Antibody Fv variants against the bacterial XisI protein

XisI target sequence: MEKIVTCYQTCIKRVLSAYQELNTEWSKVELIFDDEHRHYMAYRVGWFKHKRIHFCLVHIDICDDMVIIQANNTEDLIDENLITQGIPSDKICLGLLPPDVRKSVGWANQTG

Starting Fv, numbered sequentially along each chain: VH: QVQLQESGPGLVKPSQTLSLTCSFSGFSIAIGVPGAGWIRQPSGKGLEWLAYISYRDDKYYNPSLKSRLTISKDTSKNQVSLKITSVTAADTAVYFCARSKRHSYDYWGQGTLVTVSS VL: DIQMTQSTSSLSASVGDRVTITCRASQRIKYYLAWYQQKPGKAVKLLIYYAAILQSGVPSRFSGSGSGTDYTLTISSLQQEDFATYFCQQVLDFPLTFGQGTKLEIK

Backbone model:
Amino acid sequence: MEKIVTCYQTCIKRVLSAYQELNTEWSKVELIFDDEHRHYMAYRVGWFKHKRIHFCLVHIDICDDMVIIQANNTEDLIDENLITQGIPSDKICLGLLPPDVRKSVGWANQTG
Amino acid sequence: QVQLQESGPGLVKPSQTLSLTCSFSGFSIAIGVPGAGWIRQPSGKGLEWLAYISYRDDKYYNPSLKSRLTISKDTSKNQVSLKITSVTAADTAVYFCARSKRHSYDYWGQGTLVTVSS
Amino acid sequence: DIQMTQSTSSLSASVGDRVTITCRASQRIKYYLAWYQQKPGKAVKLLIYYAAILQSGVPSRFSGSGSGTDYTLTISSLQQEDFATYFCQQVLDFPLTFGQGTKLEIK
Repeated sequence: MEKIVTCYQTCIKRVLSAYQELNTEWSKVELIFDDEHRHYMAYRVGWFKHKRIHFCLVHIDICDDMVIIQANNTEDLIDENLITQGIPSDKICLGLLPPDVRKSVGWANQTG
Repeated sequence: QVQLQESGPGLVKPSQTLSLTCSFSGFSIAIGVPGAGWIRQPSGKGLEWLAYISYRDDKYYNPSLKSRLTISKDTSKNQVSLKITSVTAADTAVYFCARSKRHSYDYWGQGTLVTVSS
Repeated sequence: DIQMTQSTSSLSASVGDRVTITCRASQRIKYYLAWYQQKPGKAVKLLIYYAAILQSGVPSRFSGSGSGTDYTLTISSLQQEDFATYFCQQVLDFPLTFGQGTKLEIK
């Protein structure tokens, strides 16, 4: 159980670390890895002229033995990327969808 | 306010190259989140997806036209462009550009009519 | 390639009706489906993304549902401004194919 969570943490960090190559002249991608509370995020932070750039690219949590995709503001298939890294599809929950929708699309097995 | 505007030649002769440009306002494609796509619609017909350029600059093309299509992005001009070589009358359509975010085209241009006629 | 089929090309309905438009994928596409509205002379408008999430600014009478290969767009009480052509699109795999469209007309 502890070994499974450590494996998921490694997989999640690999997926999120790819976003560091998206740095621009005006912004950087900041990775926020909180292993203690099991929150993993990539944020875009910067300034374009007088406009503040600050938003979440991806937010993934671990809750018990489930990997929860809380936000995806990219065009990447984050669920597929996590599966490719070795996380079983039945361990991925779509937190970015309403609970009733998760049941209807048959994705997050732990909720339905 | 997010807006997209297509610009094109209106009339193109067969065998020539069709060049289209999409100008974005209200956001910057240099920020690295939105992608962009091109879609066309012949008169009285459905939507045909043509090409997509990701925020990572990966490029994808409709296989039925792949050898004829080139999509590109110019972040300094905040523009995305499409070229279609060797046009025929079958390429006559309204051409739309659209912004891609969260696996959908959340903003579209008004479209620009391109007629291929000799 | 993933084909998207909207079996009904045209529907007639009256203001106040409940309307359902269907879309079928040739293989499973999970939640990677969007719905669009097209009116003559106007930009195409995103209604629904991720199969069921309402785009900001879209009236709550629109809803999306479905799973696997079968998806629906529902308009709970049709308004005058809802007469348009509706397209589904799968966004799981390239090419990002559209359904043929369903034209919703005044009865």

Every structure and binding effect described here was predicted by computation rather than measured.

Round 1 made heavy-chain G35D in CDR-H1, where the glycine only grazed target Glu75. The substitution left predicted binding essentially unchanged, and the starting Fv remained the parent sequence. The aspartate lay against Glu75, but like charges and lost packing nearby may have offset the added contact.

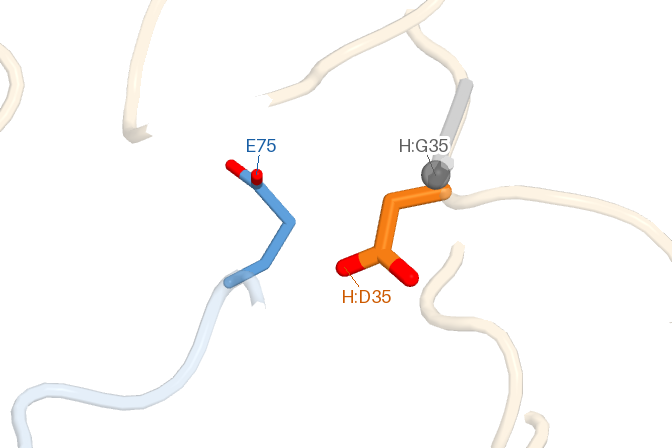
Heavy-chain G35D beside target Glu75, with the old side chain gray, the new one orange and the target blue. Each close-up shows one of several predicted models, with close polar atoms joined by dashes; the text goes by what most predictions agree on, which may be fewer bonds.

Round 2 made heavy-chain R56S in CDR-H2, replacing an arginine salt-bridged to target Asp76. This variant was modelled to bind about as well as the parent sequence and was not retained. Serine merely brushed target Leu22, suggesting that the bridge was dispensable in this background.

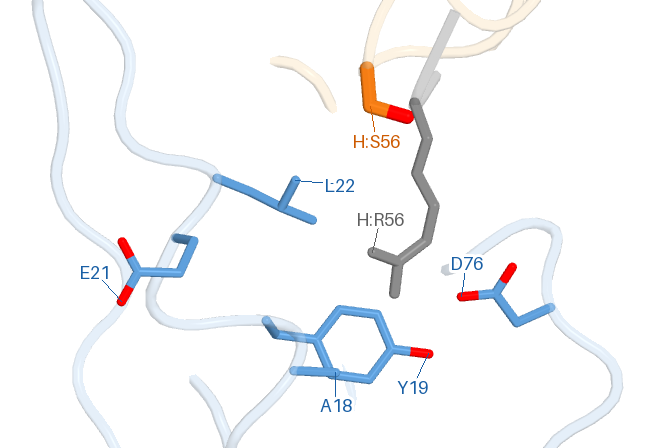
Heavy-chain R56S with target Glu21, Leu22 and Asp76.

Round 3 combined heavy-chain P34F and Y55F with light-chain I53L. Pro34 (CDR-H1) had no stable contact, Tyr55 (CDR-H2) lay against target Leu22 and Thr74 to Asp76 and hydrogen-bonded to Asp76, and Ile53 (CDR-L2) touched target Leu97. The variant was expected to bind more tightly and became the parent sequence. Heavy-chain Phe55 kept the packing without the hydrogen bond, Phe34 made no lasting contact, and light-chain Leu53 added target Pro98. Better nonpolar packing may have helped, although no substitution was isolated.

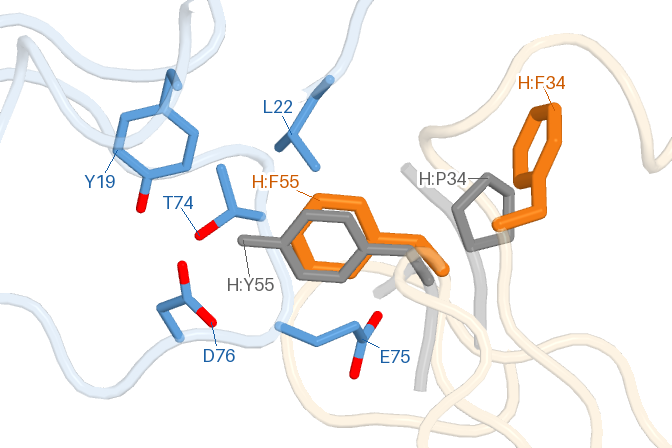
Heavy-chain Y55F and P34F with target Leu22, Thr74, Glu75 and Asp76.

Round 4 paired heavy-chain A30G and R56L. Ala30 (CDR-H1) skimmed target Thr24 and Trp26, while Arg56 touched target Leu22 and bridged to Asp76. The variant showed reduced predicted binding and was discarded. Gly30 made no stable contact and Leu56 kept only Leu22. Placing a hydrophobic group near an acid, or loosening the loop with glycine, could have been responsible.

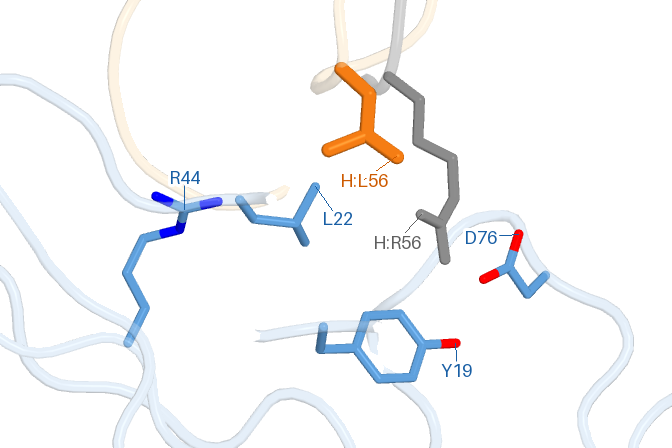
Heavy-chain R56L with target Tyr19, Leu22 and Asp76.

Round 5 made heavy-chain I31V in CDR-H1, where isoleucine rested on target Ile53 and Phe55. The computed result was a comparable binder, and the parent sequence stood. Valine met target Trp26, Phe48 and Ile53, so this hydrophobic patch apparently accepted either branched side chain.

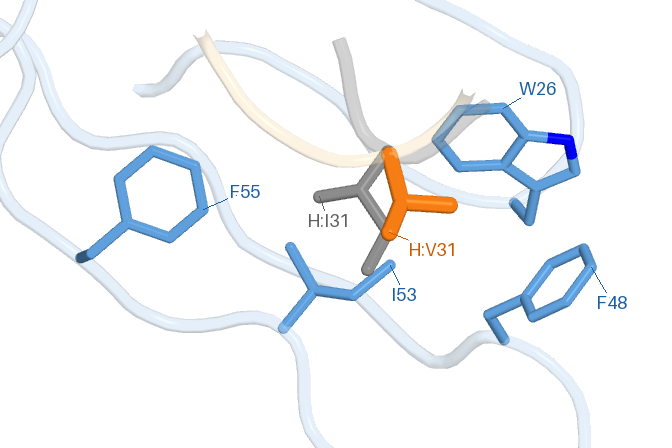
Heavy-chain I31V with target Trp26, Phe48, Ile53 and Phe55.

Round 6 combined heavy-chain G26Q and R102M with light-chain Y32M. Gly26 (CDR-H1) grazed target Lys51, and Arg102 (CDR-H3) hydrogen-bonded to target Asn73 and, through its backbone, Glu75. Tyr32 (CDR-L1) contacted target Leu77 and hydrogen-bonded to Asp79. The Fv was predicted to bind worse than the parent sequence and was dropped. Gln26 stayed peripheral, Met102 touched target Asn72 and made a backbone bond with Thr74, and Met32 kept only Leu77. The lost side-chain hydrogen bonds, which methionine could not readily replace, probably contributed.

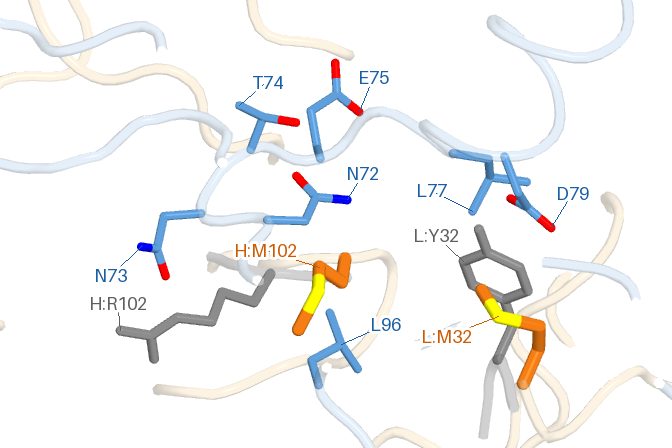
Heavy-chain R102M and light-chain Y32M with target Asn72 to Glu75, Leu77 and Asp79.

Round 7 made heavy-chain R56I and R102G, replacing the arginines that engaged target Asp76 and Asn73, respectively. The variant was expected to bind far less tightly and was rejected. Ile56 retained only target Leu22, Gly102 scarcely reached the target, and heavy-chain residues 101 to 103 lost their backbone hydrogen bonds to target Glu75. Glycine may have loosened CDR-H3, compounding the missing salt bridge.

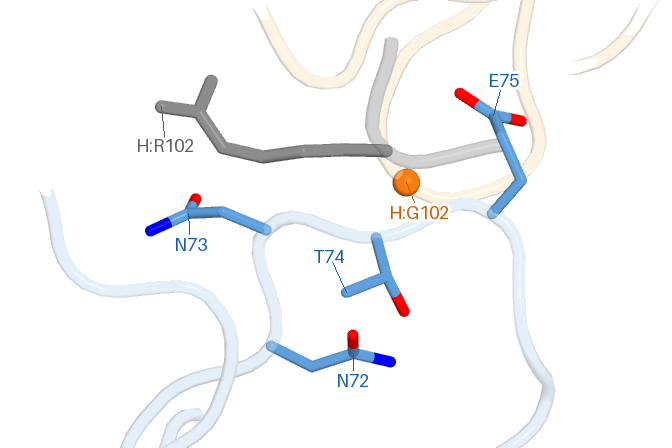
Heavy-chain R102G with target Asn72, Asn73, Thr74 and Glu75.

Round 8 paired light-chain Y31V and L53Y. Tyr31 (CDR-L1) covered target Asp79, Leu94 and Leu97, and Leu53 met target Leu97 and Pro98. The variant showed weaker modelled binding and was set aside. Val31 instead touched target Val105 and Trp107, while Tyr53 lay on target Leu96 and Leu97. Valine was plausibly too short to replace the ring, though either substitution could have contributed.

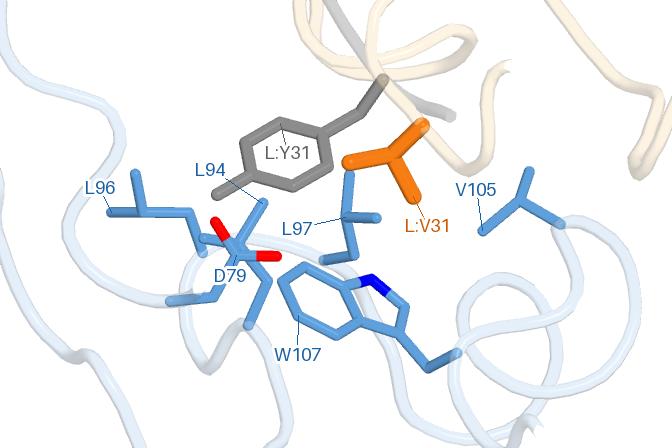
Light-chain Y31V with target Asp79, Leu94, Leu97, Val105 and Trp107.

Round 9 made heavy-chain F55E and R56G. The phenylalanine lay across target Leu22 and Thr74 to Asp76, and the arginine touched Leu22 and paired with Asp76. Together they made for a worse predicted binder and were not kept. Neither new residue held a stable contact. The likely costs were lost packing, the lost bridge and a negative charge facing an acidic loop.

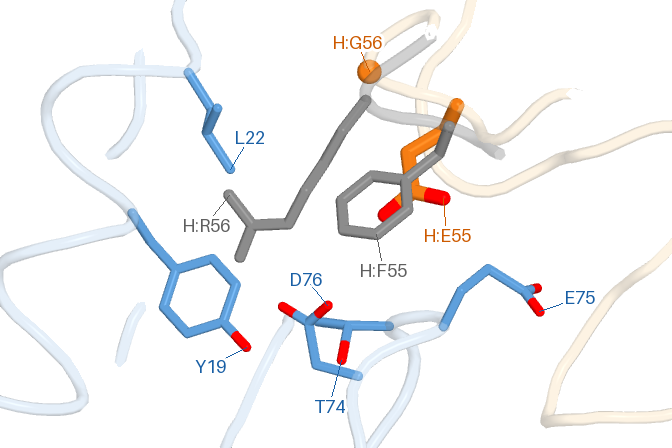
Heavy-chain F55E and R56G with target Leu22, Thr74, Glu75 and Asp76.

Round 10 made heavy-chain H103R in CDR-H3. The histidine contacted target Glu75 to Leu77 and hydrogen-bonded to the backbones of Glu75 and Asp76. The Fv bearing H103R was computed to bind better and became the parent sequence. Arg103 kept Glu75 and Leu77 but released Asp76, while light-chain Tyr50 gained hydrogen bonds to target Asn72 and heavy-chain Lys101 reached target Asn73. These contacts, and added positive charge beside an acidic loop, probably explained the gain.

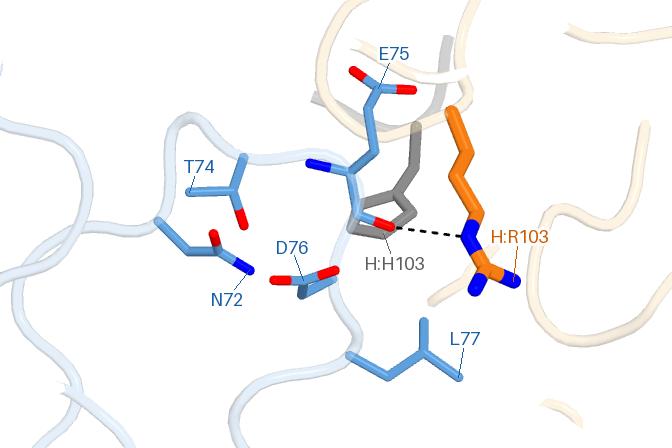
Heavy-chain H103R with target Asn72, Glu75, Asp76 and Leu77.

Round 11 combined heavy-chain S100E with light-chain Y31R and L53V. Ser100 (CDR-H3) hydrogen-bonded to target Glu75, Tyr31 bonded to target Asp79 and touched Leu94, and Leu53 met target Leu97 and Pro98. The variant was expected to bind far more weakly and was discarded. The Fv shifted on the target, with Glu100 close to Glu75, Arg31 against target Val105 and Val53 touching only Leu97. Repulsion between the glutamates was a plausible cause, alongside lost light-chain packing.

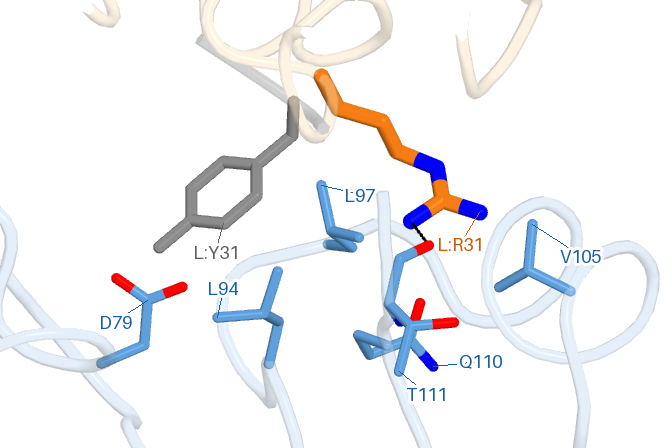
Light-chain Y31R with target Asp79, Leu94 and Val105.

Round 12 paired heavy-chain V33P in CDR-H1 with light-chain L96W in CDR-L3. The valine rested on target Phe55, and the leucine had no stable contact. The variant showed improved predicted binding and became the parent sequence. Pro33 reached target Phe55, Leu57 and Thr74, whereas Trp96 only brushed target Glu75. Broader packing or a stiffer loop may have helped, but an indirect contribution from tryptophan could not be excluded.

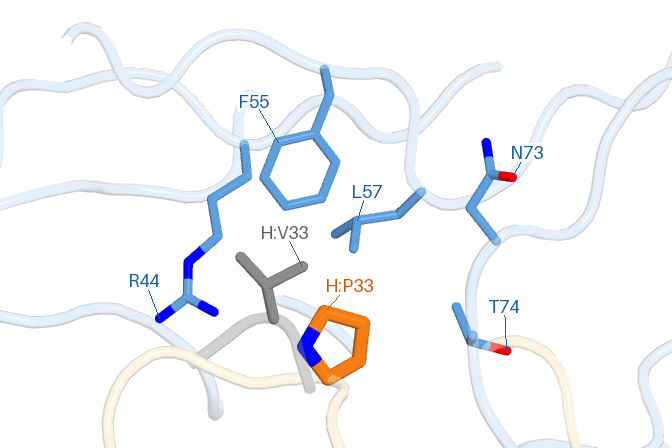
Heavy-chain V33P with target Phe55, Leu57 and Thr74.

Round 13 combined heavy-chain G26I with light-chain Y32N and Y50G. Gly26 grazed target Lys51, Tyr32 engaged target Leu77 and Asp79, and Tyr50 (CDR-L2) hydrogen-bonded to target Asn72 and lay on target Leu96. These substitutions gave a worse modelled binder and were not retained. All three new residues made only marginal contact, so losing two rings and their hydrogen bonds was the likeliest explanation.

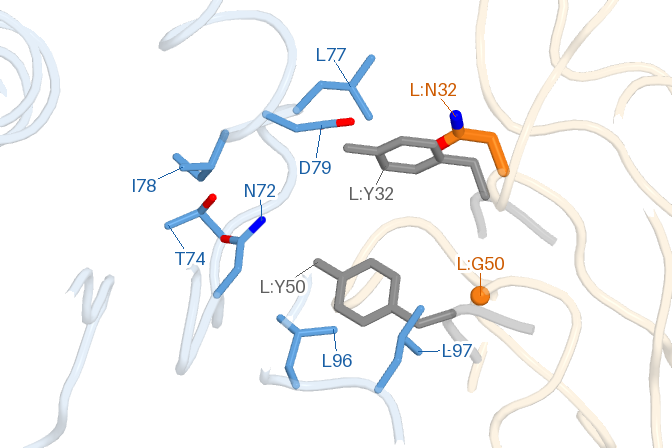
Light-chain Y50G and Y32N with target Asn72, Leu77, Asp79 and Leu96.

Round 14 made heavy-chain R56L alone, with the arginine now bridging both target Glu21 and Asp76. The Fv was predicted to bind far worse than the parent sequence, which was kept. Leucine touched target Leu22 but formed neither bridge. Since serine had been tolerated in round 2, the arginine may have mattered more in this background, or a hydrophobic replacement may have suited the acidic site less than a small polar one.

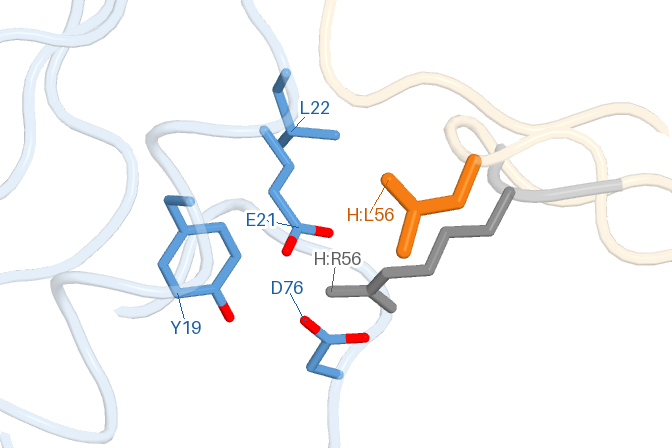
Heavy-chain R56L with target Glu21, Leu22 and Asp76.

Round 15 made heavy-chain P33L, where proline contacted target Phe55, Leu57 and Thr74. The variant was expected to bind about as tightly as the parent sequence and was not adopted. Leucine met target Leu22 and Leu57, suggesting that other nonpolar packing could stand in for the proline ring.

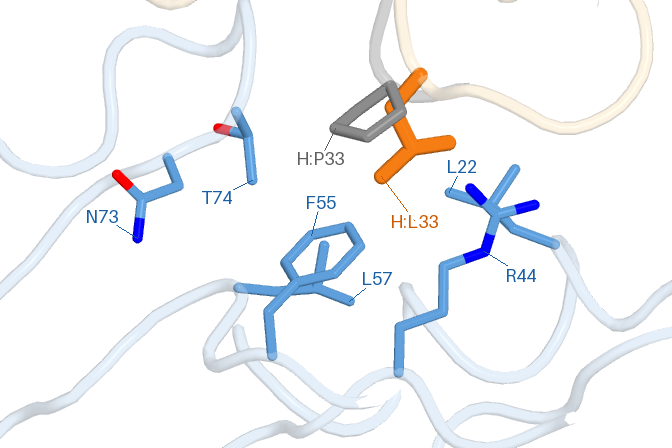
Heavy-chain P33L with target Leu22, Phe55, Leu57 and Thr74.

The best design came from round 12 and carried heavy-chain V33P, P34F, Y55F and H103R with light-chain I53L and L96W. It was predicted to bind far better than the starting Fv, with a confidently modelled interface.

Its sequence: VH: QVQLQESGPGLVKPSQTLSLTCSFSGFSIAIGPFGAGWIRQPSGKGLEWLAYISFRDDKYYNPSLKSRLTISKDTSKNQVSLKITSVTAADTAVYFCARSKRRSYDYWGQGTLVTVSS VL: DIQMTQSTSSLSASVGDRVTITCRASQRIKYYLAWYQQKPGKAVKLLIYYAALLQSGVPSRFSGSGSGTDYTLTISSLQQEDFATYFCQQVLDFPWTFGQGTKLEIK

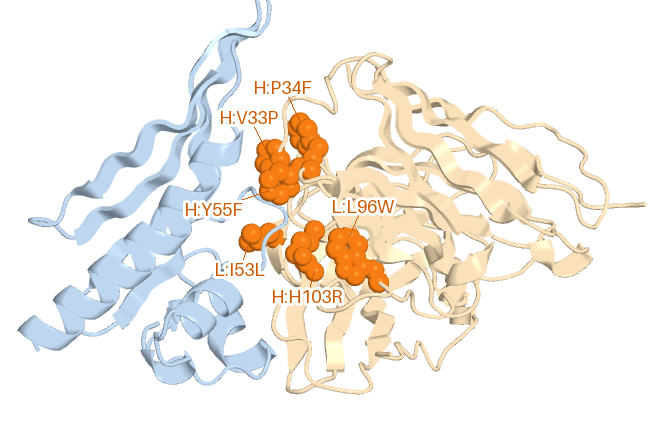
The final complex, with the target pale blue, the Fv pale orange and side chains that differ from the start as orange spheres.

Overall, the predictions favored hydrogen-bond donors and positive charge around the target's acidic Glu75 and Asp76. Heavy-chain Tyr52, Ser100 and the CDR-H3 backbone held Glu75, supported by arginines at 102 and 103, while Arg56 bridged target Glu21 and Asp76. Nonpolar side chains suited heavy-chain positions 31 (isoleucine or valine) and 33 (proline or leucine) against the target's hydrophobic strands, and an aromatic ring suited position 55.

On the light chain, the favored designs kept tyrosines at 31, 32 and 50, which combined packing on target leucines with contacts to target Asp79 and Asn72. They also placed Leu53 against target Leu97 and Lys30 beside target Asp79 and Glu80, although Lys30 was never varied. The predictions argued most directly against leucine at heavy-chain position 56. On the evidence of combined substitutions, they also disfavored acids at heavy-chain positions 55 and 100, removal of heavy-chain Arg102, and nonaromatic replacements for those light-chain tyrosines.